The binder covers a mostly helical surface of an EcsC family protein from Bacillota. At one end, the target's N-terminal residues join a patch of leucine and phenylalanine side chains edged with positive charge. At the other, a threonine-rich loop leads into a largely nonpolar stretch.

Target sequence: MKKQVVEASMGIKSLNILYNSAINGVVGGGSHVSMMAKEYMDRYVGMEEACKAMMRIQIGKCATSGILSGMGGIITLPITLPLNLSSVIYMQMRMIACIAYMAGYEVKNEQTQALVLSCLMGVPISQFLKKTTVSISTKTATKIIEKIPGAVLMKINQLIGFRFITKFGTTGTVNLGKSVPILGSIAGGCVDYCGTKVIADRAYNMFFENKYN

The starting design is a 66-residue minibinder with two helices: MSKESPEERRLDRKYKKYKKKYDKVLRKLAKALKSGSSSSSEVASLYAELDSLRDKMESVFMKDLL

Backbone model:
Amino acid sequence: MKKQVVEASMGIKSLNILYNSAINGVVGGGSHVSMMAKEYMDRYVGMEEACKAMMRIQIGKCATSGILSGMGGIITLPITLPLNLSSVIYMQMRMIACIAYMAGYEVKNEQTQALVLSCLMGVPISQFLKKTTVSISTKTATKIIEKIPGAVLMKINQLIGFRFITKFGTTGTVNLGKSVPILGSIAGGCVDYCGTKVIADRAYNMFFENKYN
Amino acid sequence: MSKESPEERRLDRKYKKYKKKYDKVLRKLAKALKSGSSSSSEVASLYAELDSLRDKMESVFMKDLL
């Protein structure tokens, strides 16, 4: 299994590069996710209303967007991804990170990053969290999550990396099914409207409702 | 030290078994997508089988992590 750990590490490295670019908005003329959030926060009275409005717009954009200008500068990842797939994943990461930001999470925090990536990849994290004494049920749980032991966080990241590699790597089902109808998202695929909506709802439940898997 | 435990060897064999099956189904899916003659239900069945095999490989991987 040590070979698979190395491959999973390449997967998580690729996701980390995309994540750092996504929160800073370095592609497609974007801005930092905090500025993205501010646009909606200025228009709505409540944070939940603002977040749901942001989600509706981003789900539509992910379903209709092509390759983002400047995405080629990110495509040199440890693993190879088509530009259209990288662009969709990038936009989905921005949406999830924005949800986390609006819920009061620090997006540069390693724990927050792992939670965002787990939402993206559909990785159940509750089993790893049961091995700790940390309670995750309220705003107080937000602080506790930011203190997840590094060893537990590393295992969560390894599972995220493994799932990413097996889904989106050169021989991944999403990469092969890029011309297939929406049915190709059965395994939690993320290249269409239905897949993006599932990801958005998962992130909202995690960050606003503290419902982990 | 290159010495593997009996448990590590068992997990590695189990992973390779699922990976072999996964690669076979993946080739079937690739062929079905190229031909265009396969029904949407046949393609969906292949995706479901890959999903199941990936879950099994992931389960073996997670057991090794824990």
């Amino acid at each position: 299994m040590k070979k698979q750990v190395v491959e999973a590490s390449m997967g998580i490295k690729s996701l980390n590069i995309l994540y750092n670019s996504a929160i800073n908005g370095v592609v497609g003329g974007g801005s930092h996710v905090s500025m993205m959030a501010k646009e909606y926060m200025d228009r709505y009275v409540g944070m939940e209303e603002a977040c749901k409005a942001m989600m509706r717009i981003q789900i539509g954009k992910c379903a209709t967007s092509g390759i983002l200008s400047g995405m080629g500068g990110i495509i040199t990842l440890p693993i190879t991804l088509p530009l259209n797939l990288s662009s969709v994943i990038y936009m989905q990461m921005r949406m999830i990170a924005c949800i986390a930001y609006m819920a009061g999470y620090e997006v540069k925090n390693e724990q927050t990053q792992a939670l965002v990536l787990s939402c993206l990849m559909g990785v159940p994290i509750s089993q790893f969290l049961k091995k700790t004494t940390v309670s995750i049920s309220t705003k107080t749980a937000t602080k506790i999550i930011e203190k997840i032991p590094g060893a537990v966080l590393m295992k969560i990241n390894q599972l995220i990396g493994f799932r990413f590699i097996t889904k989106f790597g050169t021989t991944g089902t999403v990469n092969l099914g890029k011309s297939v109808p929406i049915l190709g998202s059965i395994a939690g695929g993320c290249v269409d409207y239905c897949g993006t909506k599932v990801i958005a709802d998962r992130a909202y439940n995690m960050f606003f409702e503290n419902k982990y898997n | 030290m290159s010495k593997e435990s009996p448990e590590e060897r068992r997990l590695d064999r189990k992973y390779k078994k699922y990976k072999k099956k996964y690669d076979k189904v993946l080739r079937k899916l690739a062929k079905a997508l190229k031909s265009g003659s396969s029904s949407s239900s046949e393609v969906a069945s292949l995706y479901a089988e890959l999903d199941s095999l990936r879950d099994k490989m992931e389960s073996v991987f997670m057991k090794d992590l824990l």

All structures and binding outcomes here are computed, and none has been tested at the bench. Substitutions are always in the binder, and each round is built on and compared with the current lead, initially the starting design.

## Round 1

Ala44Met + Arg54Val is predicted to destabilize the complex. In the binder's second helix, Ala44 grazes target Leu183, while Arg54 rests against target Thr166 and Lys167. Valine removes a like-charge pairing with that lysine but may also sacrifice useful reach. The variant cannot be placed reliably, so its contacts are unknown.

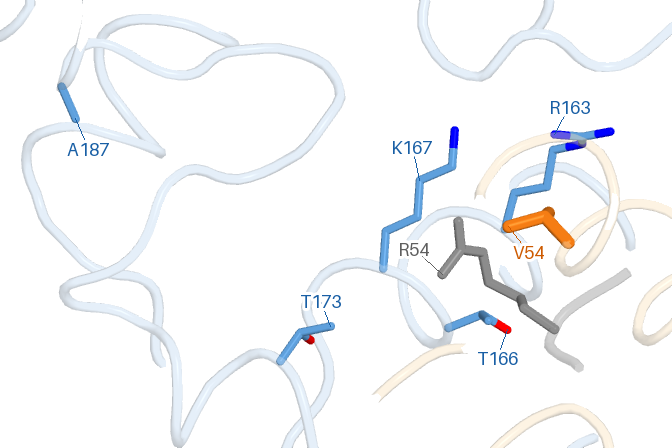
Arg54Val near target Thr166 and Lys167, with the old side chain gray, the new one orange and target residues blue. Dashes in these pictures mark polar contacts in a single prediction; only those that persist from model to model count as bonds in the text.

## Round 2

Strong destabilization is predicted for Arg54Ala + Glu58Ile. Binder Glu58 forms a salt bridge with target Arg163 and lies against Leu159 and Phe162. Isoleucine cannot keep that charge pairing, and alanine removes most of the side chain at 54. Either loss could matter, though no dependable binding geometry emerges.

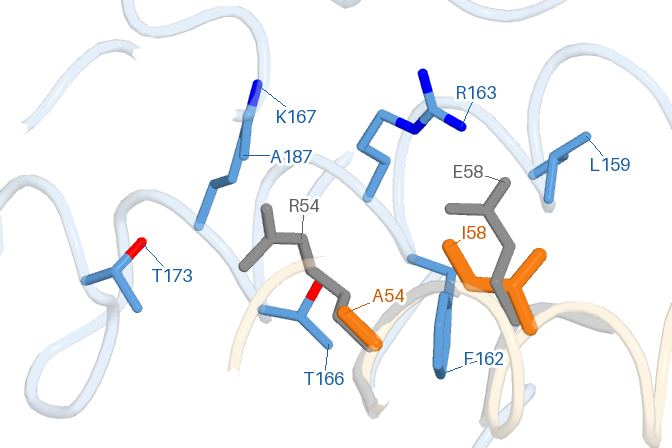
Arg54Ala + Glu58Ile overlaid on the earlier pose, near target Leu159, Phe162, Arg163 and Lys167.

## Round 3

Tyr15Asn + Arg54Asn is expected to destabilize the complex. Tyr15, in the binder's first helix, covers target Met1, Gln4 and Phe162. The short, polar asparagines probably offer less packing surface than either original residue, but the variant's placement is uncertain.

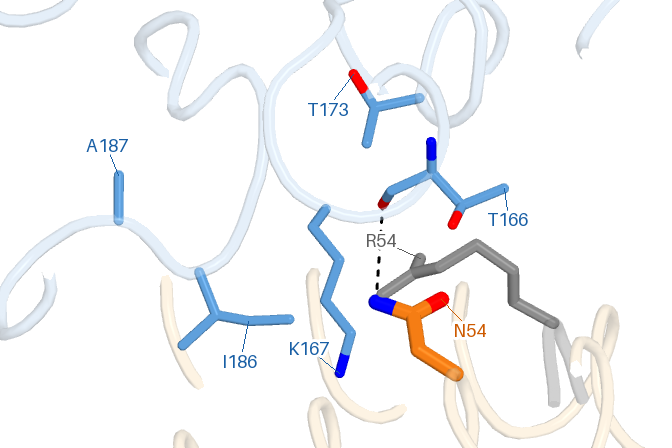
Arg54Asn beside target Thr166, Lys167 and Thr173.

## Round 4

With Leu50Tyr + Met62Phe, predicted stability falls sharply. Binder Leu50 only brushes target Thr173, while Met62 fits against target Phe128 and Leu159. Rigid rings may be harder to accommodate than these aliphatic chains, although there is no trustworthy pose to confirm it.

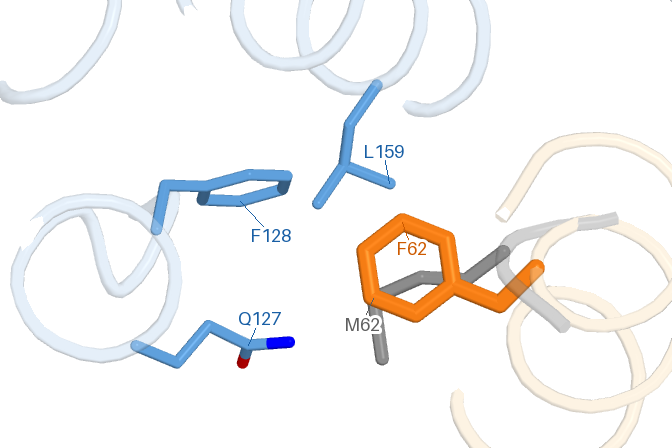
Met62Phe beside target Gln127, Phe128 and Leu159.

## Round 5

Leu33Met + Phe61Ser is predicted to destabilize the complex greatly. Binder Leu33 meets target Val180, and binder Phe61 nestles among target Met1, Gln4, Val5, Gln158, Leu159 and Phe162. Losing that ring to a small hydroxyl group seems the likelier cause, but the substitutions come together and the new arrangement is unresolved.

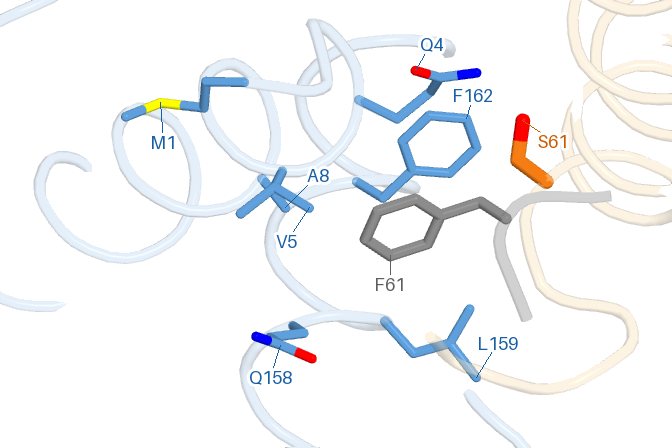
Phe61Ser among target Met1, Val5, Leu159 and Phe162.

## Round 6

The prediction for Glu8Gln + Asp51Phe is a less stable complex. Neither original residue engages the target consistently. Gln8 just reaches target Lys2, and Phe51 finds no lasting partner. Elsewhere, binder Tyr15 and Phe61 lose target Met1, and binder Tyr47 loses target Thr173, suggesting an indirect cost.

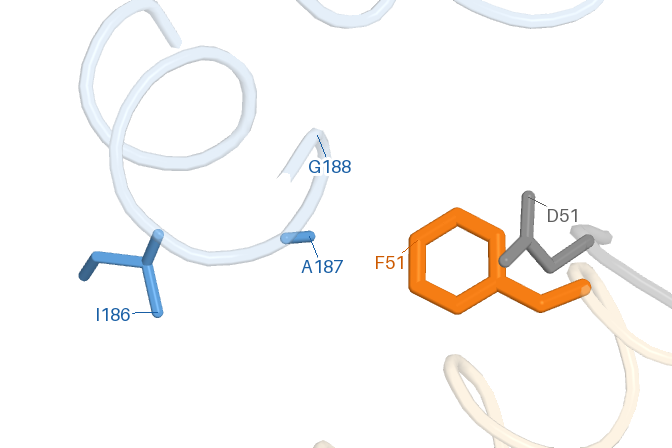
Asp51Phe with target Ile186, Ala187 and Gly188.

## Round 7

Met62Leu + Asp64Tyr is predicted to stabilize the complex, and both substitutions enter the current lead. Near the end of the second helix, Leu62 keeps target Phe128 but gives up Leu159. Tyr64 retains the aspartate's contact with target Met1 and adds Val5. A ring plausibly suits these nonpolar neighbors better than a carboxylate, though either substitution could contribute.

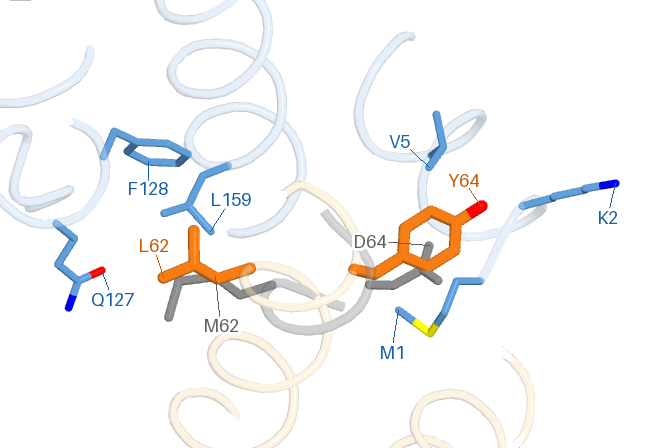
Met62Leu + Asp64Tyr with target Met1, Val5, Phe128 and Leu159.

## Round 8

Ala44Thr + Leu50Phe leaves predicted stability essentially unchanged and is not kept. Neither residue at 44 makes a persistent contact here. In the current lead, Leu50 sits against target Thr173, whereas Phe50 merely skims target Thr166. Binder Tyr47 also loses Thr173. These losses do not explain the neutral result.

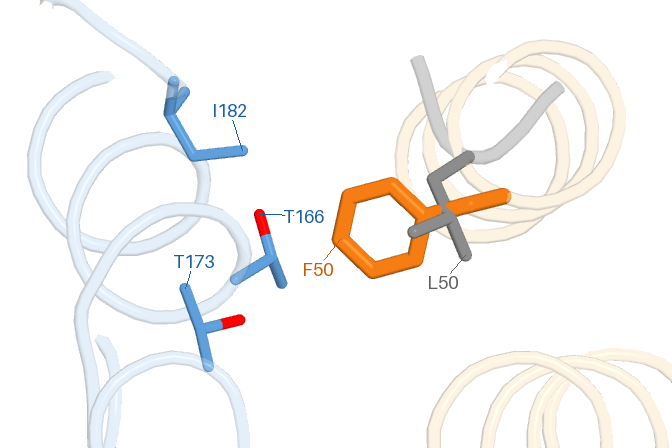
Leu50Phe near target Thr166 and Thr173.

## Round 9

Leu26Phe + Tyr47Phe is predicted to stabilize the complex strongly, and both are carried forward. In the first helix, Phe26 keeps target Thr171 and Leu176 while releasing Thr173. In the second, Tyr47 meets only target Thr173, but Phe47 also reaches Leu176, Gly177, Leu183 and Ala187.

Removing the hydroxyl may let the ring settle into this nonpolar patch without burying a polar group, although its effect is not isolated. Binder Leu33 also gains contact with target Val180, and binder Arg54 now lies near the like charges of target Arg163 and Lys167.

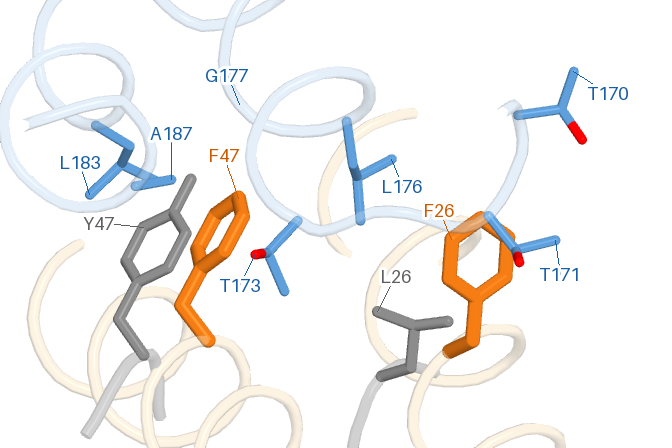
Leu26Phe + Tyr47Phe with target Thr171, Thr173, Leu176, Leu183 and Ala187.

## Round 10

Destabilization is predicted for Lys3Arg + Tyr15Asn. Position 3, in a binder loop, has no stable partner either way. Asn15 keeps target Met1 but loses Gln4 and Phe162, which suggests that the ring's breadth matters. Binder Arg54 also moves away from the nearby positive charges and stops resting on target Lys167.

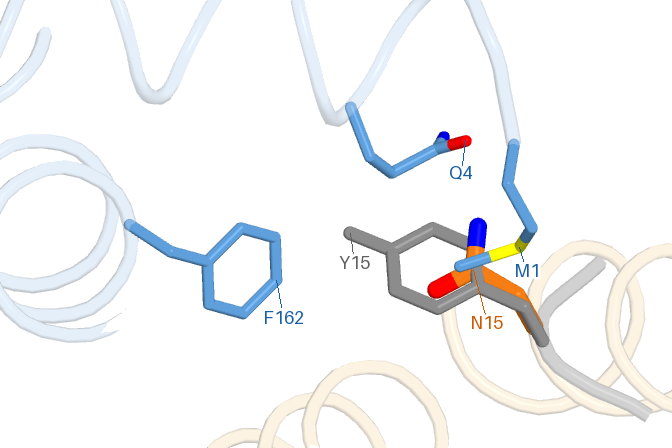
Tyr15Asn beside target Met1, Gln4 and Phe162.

## Round 11

Tyr22Met + Val43Thr markedly destabilizes the modelled complex. Binder Tyr22 hydrogen-bonds to the backbone of target Thr171, which methionine only grazes. Binder Val43 contacts target Leu183, while the similarly sized but polar threonine does not. The binder shifts, and its Phe26, Leu33 and Phe47 lose target Thr171, Leu176 and Thr173, respectively. One or both original residues probably help position the helices.

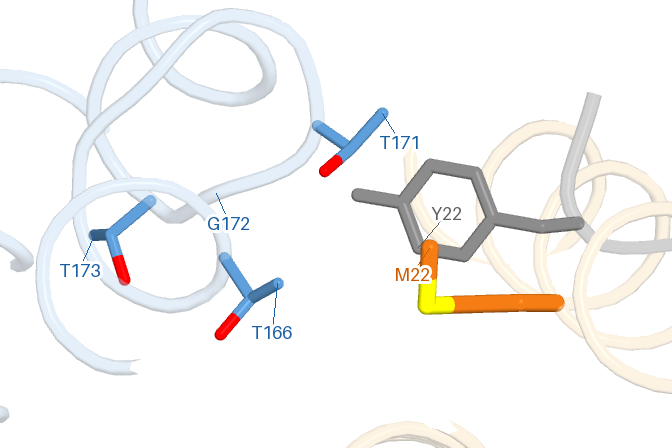
Tyr22Met near target Thr171, Gly172 and Thr173.

## Round 12

Phe47Ser + Asp51Asn is predicted to destabilize the complex. Serine keeps none of the ring's contacts, and Asn51 loses a faint touch on target Thr173. Binder Leu29, Leu33 and Leu50 also part from target Leu176, Val180 and Thr173, respectively, consistent with Phe47 supporting the surrounding packing.

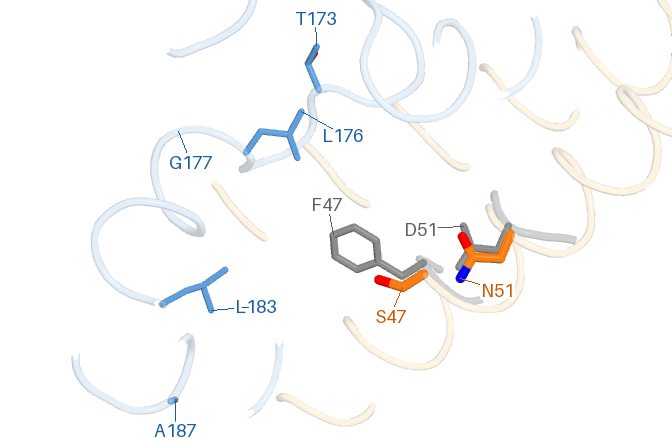
Phe47Ser + Asp51Asn with target Thr173, Leu176, Leu183 and Ala187.

## Round 13

For Leu50Thr + Leu62Tyr, the computed destabilization is large. The shorter Thr50 loses target Thr173. Tyr62 keeps target Phe128, adds Leu159 and Gln127, and hydrogen-bonds to the latter. The loss at 50 may outweigh these gains, or a ring may suit 62 poorly, as round 4 also allows.

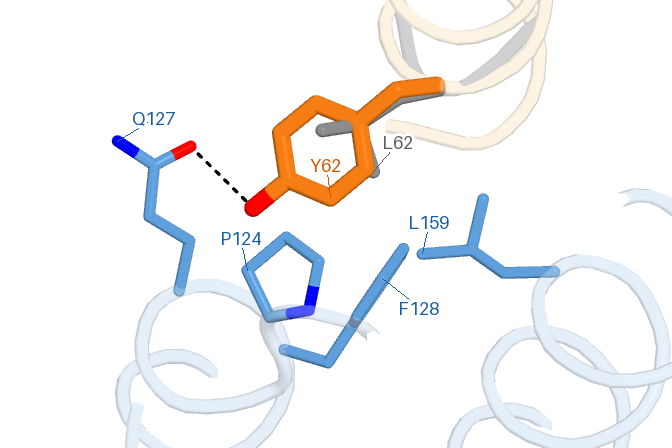
Leu62Tyr beside target Gln127, Phe128 and Leu159.

## Round 14

Val43Leu + Leu65Ser is expected to destabilize the complex severely. Binder Leu65 lies against target Phe128, Gln158 and Leu159, and its backbone hydrogen-bonds to target Lys155. Ser65 retains none of this, and neighboring Leu66 loses target Phe128. Leu43 loses target Leu183 despite remaining nonpolar, so shape may matter there too.

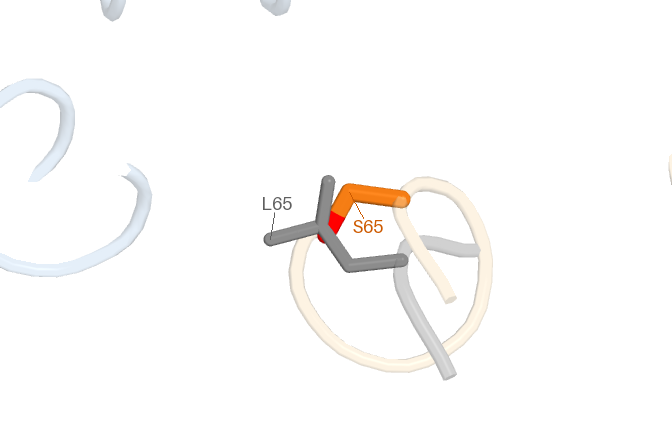
Leu65Ser, with the earlier binder overlaid on the new pose.

## Round 15

Leu33Ile + Phe47Tyr lowers predicted stability. Ile33 holds target Leu176 but loses Val180. With its hydroxyl restored, residue 47 again meets only target Thr173, supporting the inference that the adjacent nonpolar patch prefers phenylalanine.

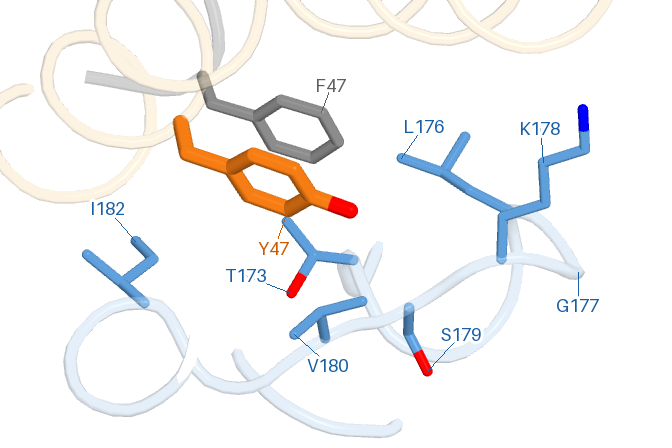
Phe47Tyr near target Thr173, Leu176, Gly177 and Val180.

## Round 16

Phe26Leu + Tyr64Arg is predicted to destabilize the complex strongly. It removes the ring on target Thr171 and Leu176 and the ring on target Met1 and Val5. Arginine's charge may suit the latter pair poorly, but the variant's position is too uncertain to assign contacts.

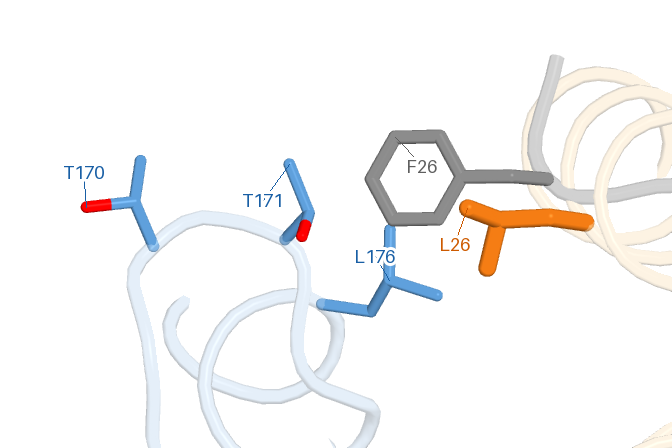
Phe26Leu beside target Thr170, Thr171 and Leu176.

## Round 17

Phe26Leu + Tyr64Asp, which restores two starting residues, brings a large predicted destabilization. Leu26 keeps target Leu176 without Thr171, and Asp64 keeps target Met1 without Val5. Binder Leu33 loses target Leu176, binder Phe61 loses target Ala8, and the backbone hydrogen bond to target Lys155 disappears. Since Phe47 and Leu62 remain, at least one of the removed rings appears important.

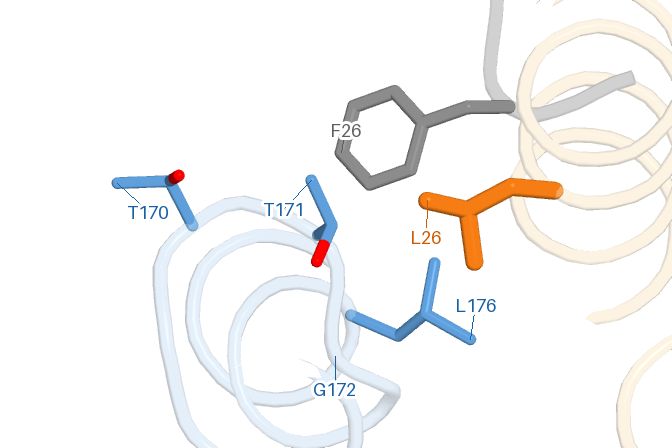
Phe26Leu with target Thr171, Gly172 and Leu176.

## The resulting design

The best design overall comes from round 9 and carries Leu26Phe + Tyr47Phe + Met62Leu + Asp64Tyr. Its interface is modelled with confidence, and its complex is predicted to be far more stable than the starting one.

Final sequence: MSKESPEERRLDRKYKKYKKKYDKVFRKLAKALKSGSSSSSEVASLFAELDSLRDKMESVFLKYLL

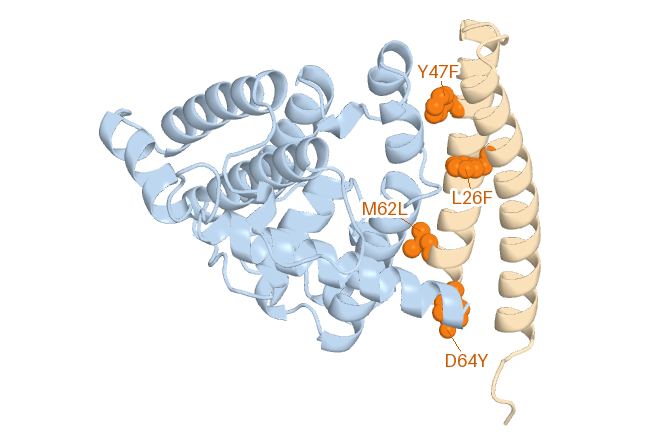
The whole final complex, with the target pale blue, the binder pale orange and side chains that differ from the start as orange spheres.

## What the target favors

Because substitutions come in pairs, preferences at single positions are inferences. Around target Met1, Val5 and Phe162, the predictions favor aromatic binder residues: Tyr15, Phe61 and Tyr64. Beside them, they favor leucines at 62 and 65 against target Phe128. In the middle, binder Glu58 pairs with target Arg163, and binder Arg54 hydrogen-bonds to target Thr166. Every variant replacing Arg54 fares worse despite removing a like charge.

At the other end, the predictions favor phenylalanine at 47 against target Leu176, Leu183 and Ala187, with binder Phe26 and the hydrogen bond from Tyr22 engaging target Thr171. The binder's aliphatic Leu29, Leu33, Val43 and Leu50 complete this surface.

The predictions argue against small polar residues at these packing positions, a hydroxyl on the ring at 47, charge at 64 and, more tentatively, an aromatic ring at 62.